Student: The target is type-5 uracil-DNA glycosylase: MTTSRSEAARSSRQPSTVVPDRDCPLCPRLVAFREANRAREPLWHNAPVAPFGDIKARLLIVGLAPGMQGANRTGRPFTGDYAGDLLYATLLEYGFAKGTYQARPDDGLKLVDCRIANAVHCVPPQNKPLPVEINTCRQFLVANLETMPKLRAILALGRIAHDSVLKPLKLKASQAPFGHGAVHQAGAFKLYDSYHCSRYNTNTGVLTADMFRSVFAKVKADLD

The starting minibinder is: QDDDEKMFAKMPEEDRKEAKKLLKRLKKADKKEAKKIIKELLKLIEKYKNNDELFIFLLAIMHRIQKGRGDEFAQVFNYLNEDFLLSFQ

Co-folded model of the target and the binder:
């Protein structure tokens, strides 16, 4: 009984290729950090953060990594940190989400035609994944891309997220330079760029709500 | 007084003078020189990373100057700023 998962039976029959195991051993520095966090905050998620949203979505949003007190605590991408406020408000406005965002994984918010994944699934020290950790974790990002049969649009939040998807999309950096509002054709996909909706970008004016909305308006228009 | 001047007054005199000198040069720099000046400014302000209000102000004024010169100048700042913020320990 306890070895089988009831409603998760469908996902348990597939390899865990889109999300690492909760005790993923692949990145020693991130393993050590996760174990320390489990000791200090035993009630937090403190595990790789799974993608959020339906695999049948046409839009995949790619972030960098879980924040310590955001998705590392809550278990849902962008949930519980500053960046989530603008992101989920914008998703609701453009019909990529429904319900109410209350910065909790159990708030009832649902994504519509949208899926969110981070390039690195484990919280890194100082929010800074090492290049080797990005490269090692890319296998799960690739699996996400390959398991989404209706995927047409990929939105990168920040330059590092953009760079992380170039290899899976068969793009060279010279062919697809990062820029807020840039659109790059990658075969059957379009790659859209936004500055990350971080506290620093928002509070310095590097990213405004209007700038962020403009990217989603473009994505929505292209998908319609 | 100007809100910018109130924020600058929170810096030690030596740092304040150097920051203002670099910011003045930044207003007239081409993209190549702007990249150099922004790197110098980011190095100067790194010591203020634990003073959130002042740190954000110093980043914001660099962005404001670059944005006022057009999106391509803003991109020069944003590229360097993203690397800078990721390099914090």
């Amino acid at each position: 009984m306890t070895t089988s998962r009831s409603e998760a039976a469908r996902s348990s029959r597939q390899p865990s290729t889109v999300v690492p195991d909760r005790d993923c051993p692949l990145c020693p520095r991130l393993v050590a950090f996760r174990e320390a966090n489990r000791a200090r905050e035993p009630l937090w998620h403190n595990a790789p953060v799974a993608p959020f949203g339906d695999i049948k979505a046409r839009l995949l949003i790619v972030g960098l990594a879980p924040g310590m007190q955001g998705a590392n605590r809550t278990g849902r991408p962008f949930t519980g940190d500053y960046a989530g406020d603008l992101l989920y408000a914008t998703l609701l406005e453009y019909g990529f989400a429904k319900g109410t965002y209350q910065a909790r994984p159990d708030d009832g918010l649902k994504l519509v035609d949208c899926r969110i994944a981070n390039a690195v699934h484990c919280v890194p020290p100082q929010n800074k994944p090492l290049p080797v950790e990005i490269n090692t974790c890319r296998q799960f990002l690739v699996a996400n891309l390959e398991t989404m049969p209706k995927l047409r649009a990929i939105l990168a939040l920040g330059r590092i997220a953009h760079d992380s998807v170039l290899k899976p999309l068969k793009l060279k950096a010279s062919q697809a330079p990062f820029g807020h509002g840039a659109v790059h054709q990658a075969g059957a996909f379009k790659l859209y760029d936004s500055y990350h909706c971080s506290r620093y970008n928002t509070n310095t004016g590097v990213l405004t709500a209007d700038m962020f909305r403009s990217v989603f308006a473009k994505v929505k228009a292209d998908l319609d | 007084q100007d809100d910018d001047e109130k924020m600058f007054a929170k810096m030690p005199e030596e740092d304040r003078k150097e920051a203002k000198k670099l910011l003045k040069r930044l207003k007239k720099a081409d993209k190549k020189e702007a990249k150099k000046i922004i790197k110098e400014l980011l190095k100067l302000i790194e010591k203020y990373k634990n003073n959130d209000e002042l740190f954000i102000f110093l980043l914001a004024i660099m962005h404001r100057i670059q944005k006022g010169r057009g999106d391509e100048f803003a991109q020069v700042f944003n590229y360097l700023n993203e690397d800078f913020l990721l390099s914090f320990q």

Where do they meet?

Tutor: Binder helix 4 lies against target R199, Y200, N203, T204 and V206, while helix 5 reaches K128, R159, I160 and Y195. Every residue we number above 100 is the target's; the others are the binder's. All structures and binding effects here are a model's estimates, not measurements.

Student: F55 rests on Y200, and H63 on V206. Do F to L at position 55 and H to N at position 63 improve binding?

Tutor: Yes, predicted binding improves, and this variant becomes the parent sequence for further edits. L55 and N63 keep those contacts, while N63 hydrogen-bonds to the T204 and G205 backbone. K67 also bonds to G205, and D52 to Y200. These bonds probably help, though neither edit is isolated.

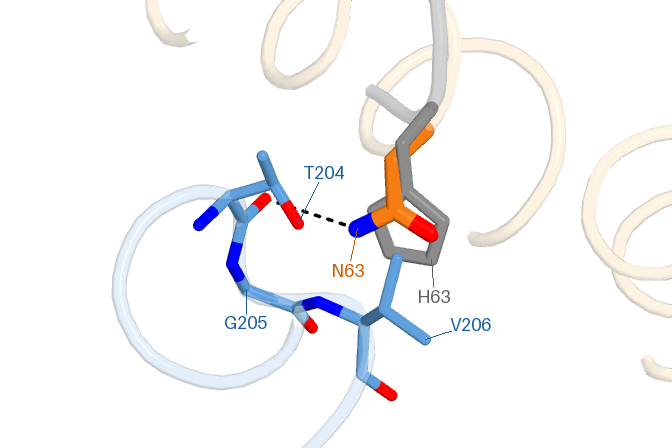
H to N at position 63, with the old side chain gray, the new orange, and target T204, G205 and V206 blue. Each close-up shows one of several predicted models, with close polar atoms joined by dashes; a bond that most other predictions lack is treated as absent in the text.

Student: K67 has that backbone bond, and D83 a salt bridge with R159. Tighter or looser after K to W at position 67 and D to Y at position 83?

Tutor: Far looser in the prediction, with no reliable placement. Bulky aromatics may be poor substitutes for those charged contacts.

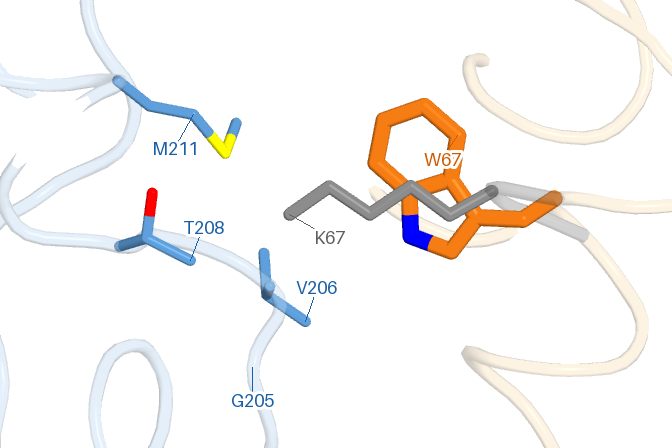
K to W at position 67, with target G205, V206, T208 and M211.

Student: F77 grazes V206; L86 touches I160 and bonds through its backbone to K128. Do F to D at position 77 and L to V at position 86 help?

Tutor: No, modelled binding is much worse, and the pose is uncertain. Both replacements favor helices less, perhaps unsettling helix 5.

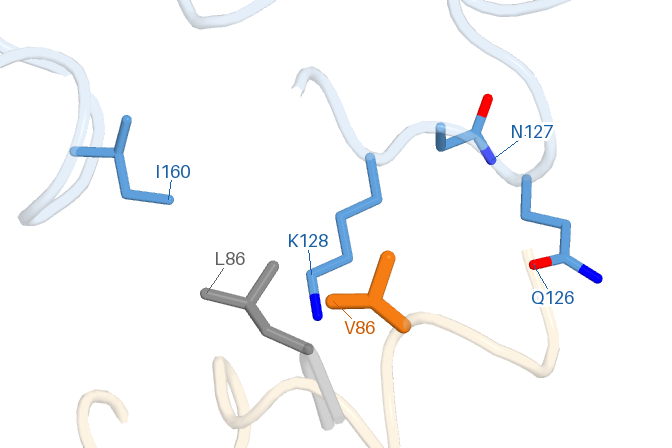
L to V at position 86, overlaid on the parent pose, with target K128 and I160.

Student: N63 bonds to the target backbone, while Q89 brushes K128 and Y200, among others. How do N to M at position 63 and Q to N at position 89 alter recognition?

Tutor: Predicted recognition worsens. M63 touches V206 and N89 meets K128, but the bonds from positions 63 and 67 disappear, plausibly because methionine lacks asparagine's amide.

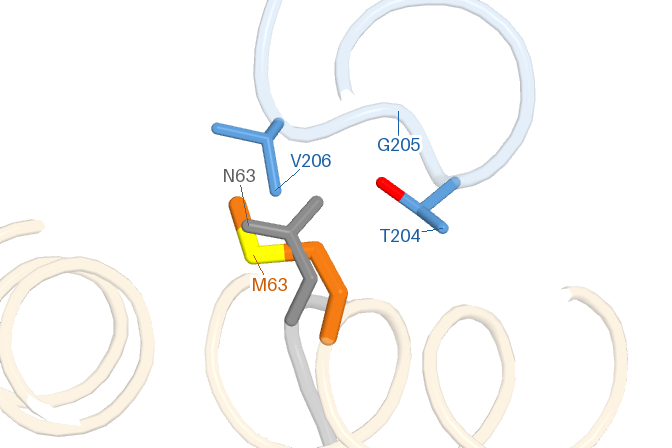
N to M at position 63, with target T204, G205 and V206.

Student: A60 sits against T204, and E82 engages both the backbone and charge of R159. Is binding more or less avid with A to E at position 60 and E to D at position 82?

Tutor: Far less avid, as computed. E60 still meets T204, but D82 hardly reaches R159. Aspartate may be too short, or glutamate may suit alanine's spot poorly.

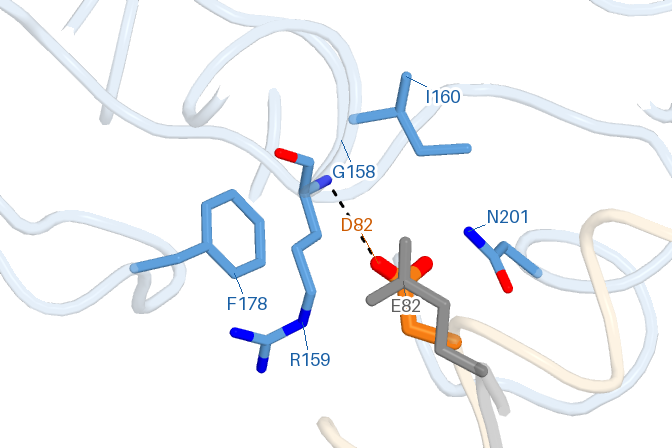
E to D at position 82, with target G158, R159 and I160.

Student: D52 pairs with R199 and bonds to Y200; N78 bonds to Y195 and touches V206. Do D to E at position 52 and N to Q at position 78 improve on the parent sequence?

Tutor: No, predicted binding is on a par. E52 only rests against Y200, while Q78 stays against Y195 but bonds to N201, possibly offsetting the lost bonds.

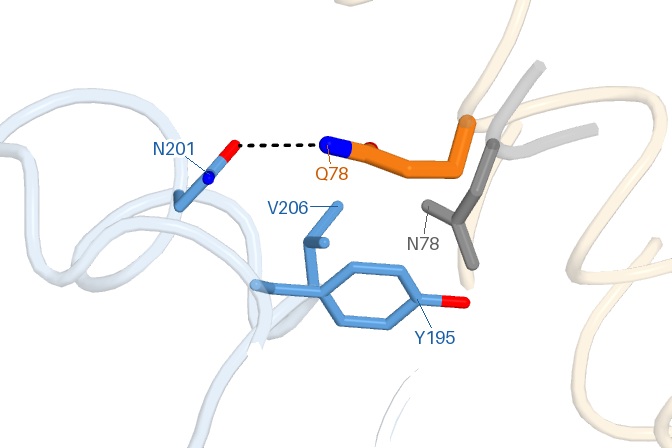
N to Q at position 78, with target Y195, N201 and V206.

Student: From those same parent contacts, tighter or looser after D to E at position 52 and N to S at position 78?

Tutor: Neither, really, in the model. E52 keeps the R199 salt bridge, and serine's hydroxyl keeps the Y195 bond, which may be enough.

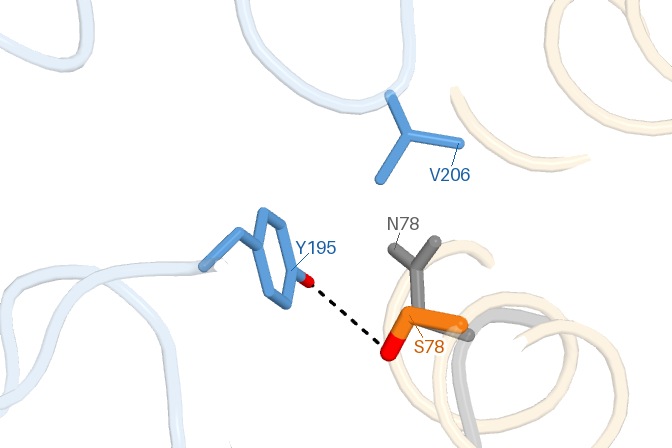
N to S at position 78, with target Y195 and V206.

Student: N63 holds the T204 and G205 backbone, and L86 lies against I160. Do N to Y at position 63 and L to E at position 86 make it bind better?

Tutor: No, it is expected to bind worse. E86 bonds to the I160 backbone and takes over E82's salt bridge with R159. Y63 touches G205 and V206, but positions 63 and 67 again lose their bonds, a likely cost.

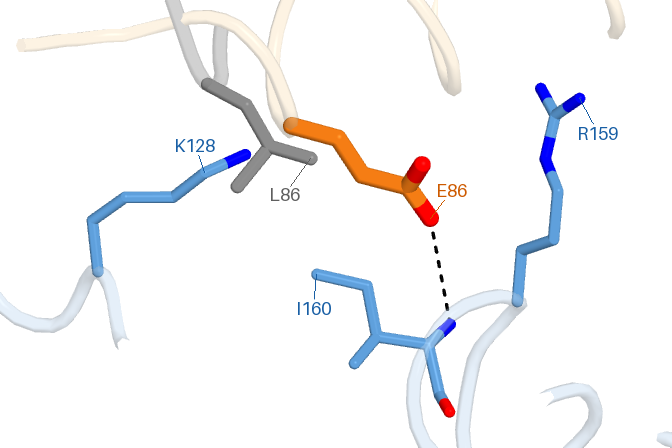
L to E at position 86, with target K128, R159 and I160.

Student: L55 contacts Y200, and S87 skims K128. How do L to F at position 55 and S to P at position 87 affect recognition?

Tutor: Predicted recognition improves, making this the parent sequence. The restored F55 meets Y200, and P87 settles against Q126. L86 gains a backbone bond to N127; E82 gains one to the I160 backbone but loses its salt bridge. Proline's rigid ring may seat the helix end against the target loop, although F55 could contribute.

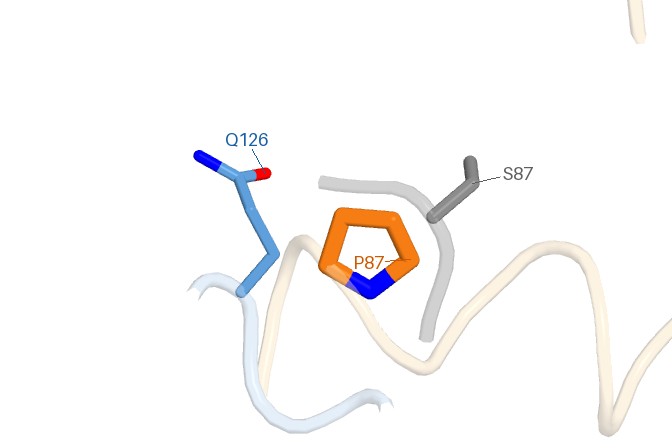
S to P at position 87, the old binder overlaid on the new pose, with target Q126.

Student: F88 leans on Y200, while Q89 brushes N127, S198 and Y200. More or less avid with F to R at position 88 and Q to D at position 89?

Tutor: Much less avid, by prediction. Both touch Y200 and D89 bonds to S198, but E82 loses its I160 bond. Charged groups may cover the tyrosine ring less well than phenylalanine.

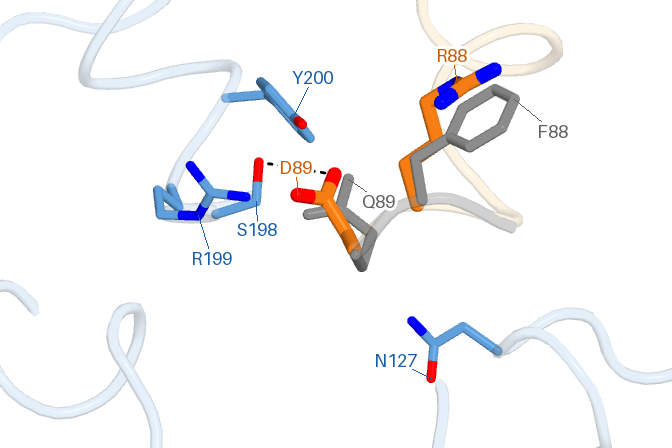
F to R at position 88 and Q to D at position 89, with target S198 and Y200.

Student: Q75 lightly contacts F178, G179 and Y195, as N81 does N201 and V206. Does binding improve with Q to N at position 75 and N to L at position 81?

Tutor: No, computed binding is about level. L81 remains peripheral, and N75 gains a Y195 bond as N78 loses one, apparently an even trade.

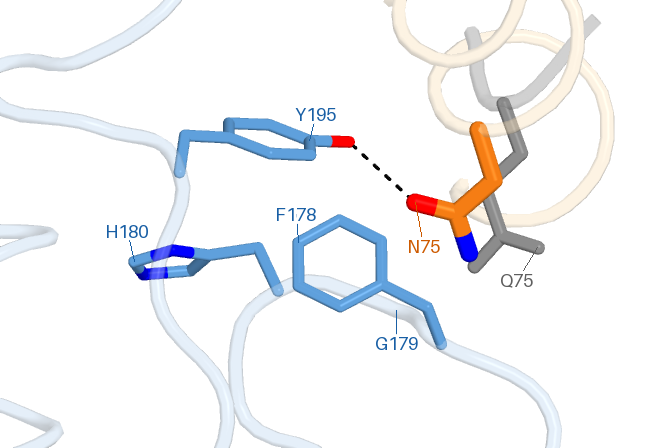
Q to N at position 75, with target F178, G179 and Y195.

Student: M62 has no consistent target contact, and N78 bonds to Y195. Tighter or looser after M to Q at position 62 and N to H at position 78?

Tutor: Far looser, the model suggests. The binder shifts, H78 merely grazes V206, and the bonds from K67 to G205 and E82 to I160 vanish. Histidine may fit poorly, or Q62, still without a steady partner, may disturb the binder's own packing.

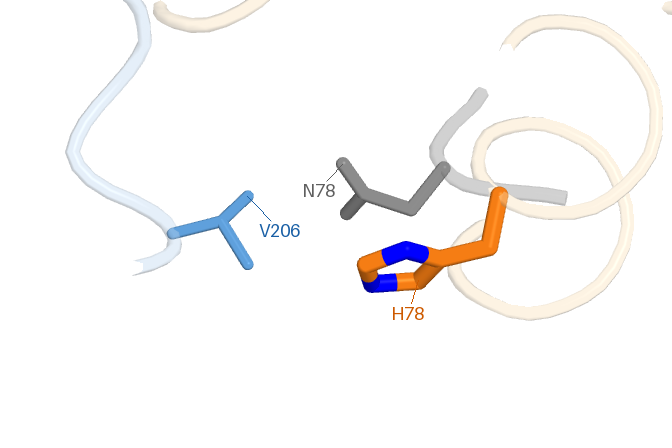
N to H at position 78, the old binder overlaid on the new pose, with target V206.

Student: F55 lies on Y200, and N78 has its Y195 bond. Do F to L at position 55 and N to I at position 78 help?

Tutor: No, predicted binding falls sharply. L55 still meets Y200; I78 touches Y195 and V206 without a hydrogen bond. Since leucine appeared in an earlier improvement, losing polarity at 78 is the likelier cause.

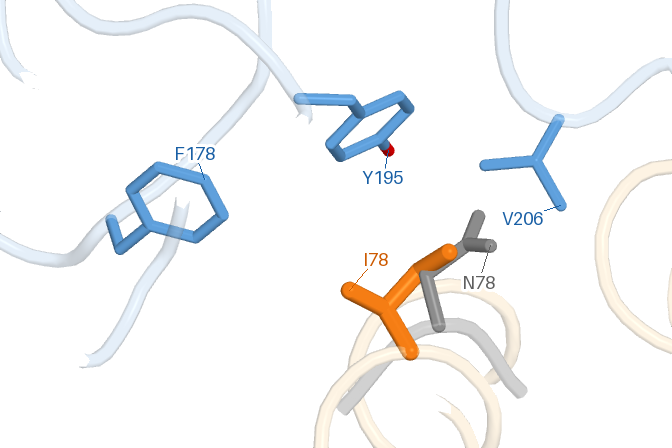
N to I at position 78, with target F178, Y195 and V206.

Student: With F55 on Y200 and N63 bonded to the target backbone, how do F to Y at position 55 and N to E at position 63 change recognition?

Tutor: Modelled recognition worsens greatly, leaving no dependable pose to explain it. One possibility is that glutamate cannot donate hydrogen bonds as asparagine does.

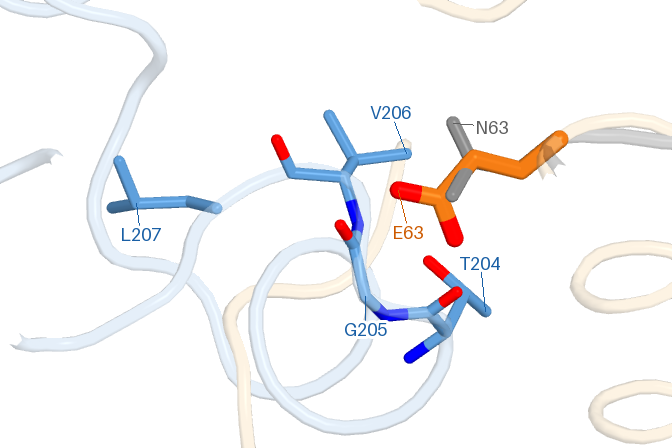
N to E at position 63, overlaid on the parent pose, with target T204, G205 and V206.

Student: K67 bonds to G205; L86 bonds to N127 and touches K128. More or less avid with K to L at position 67 and L to D at position 86?

Tutor: Far less avid, as predicted, with no trustworthy placement. Losing lysine's hydrogen-bond donor or leucine's nonpolar bulk could be responsible.

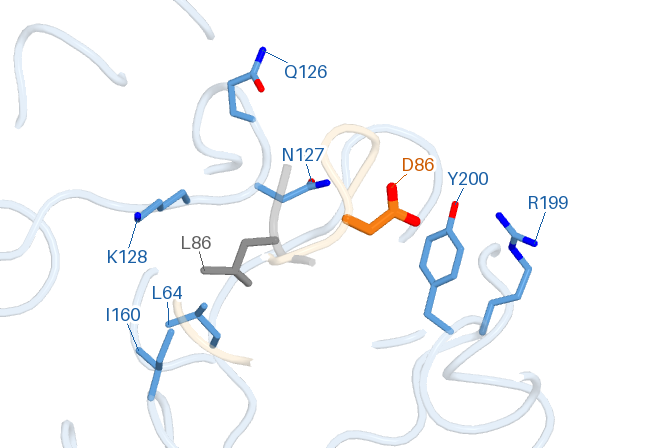
L to D at position 86, overlaid on the parent pose, with target N127, K128 and I160.

Student: Which design comes out best?

Tutor: The one with H to N at position 63 and S to P at position 87, confidently modelled and predicted to bind far better than the start: QDDDEKMFAKMPEEDRKEAKKLLKRLKKADKKEAKKIIKELLKLIEKYKNNDELFIFLLAIMNRIQKGRGDEFAQVFNYLNEDFLLPFQ

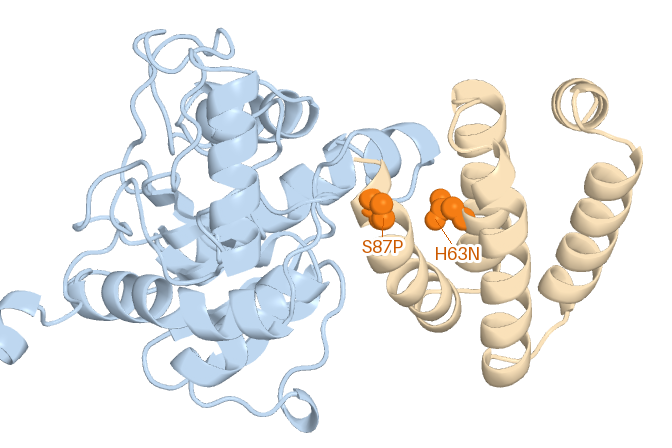
The final complex, target pale blue and binder pale orange, with side chains differing from the start as orange spheres.

Student: What does this target want from a binder?

Tutor: The predictions favor hydrogen-bond donors, N63 and K67, facing the backbone around G205, and nonpolar F55, I56, L85 and F88 around Y200. They favor acidic D52 near R199, E82 and D83 near R159, a neutral polar side chain at 78 (asparagine, glutamine or serine), and L86 with P87 against the Q126 to K128 loop.

Paired edits leave individual blame uncertain, but the predictions argue against bulky or acidic residues at 63, hydrophobic ones at 67, isoleucine or histidine at 78, shortening E82, and putting charge in place of L86 or F88.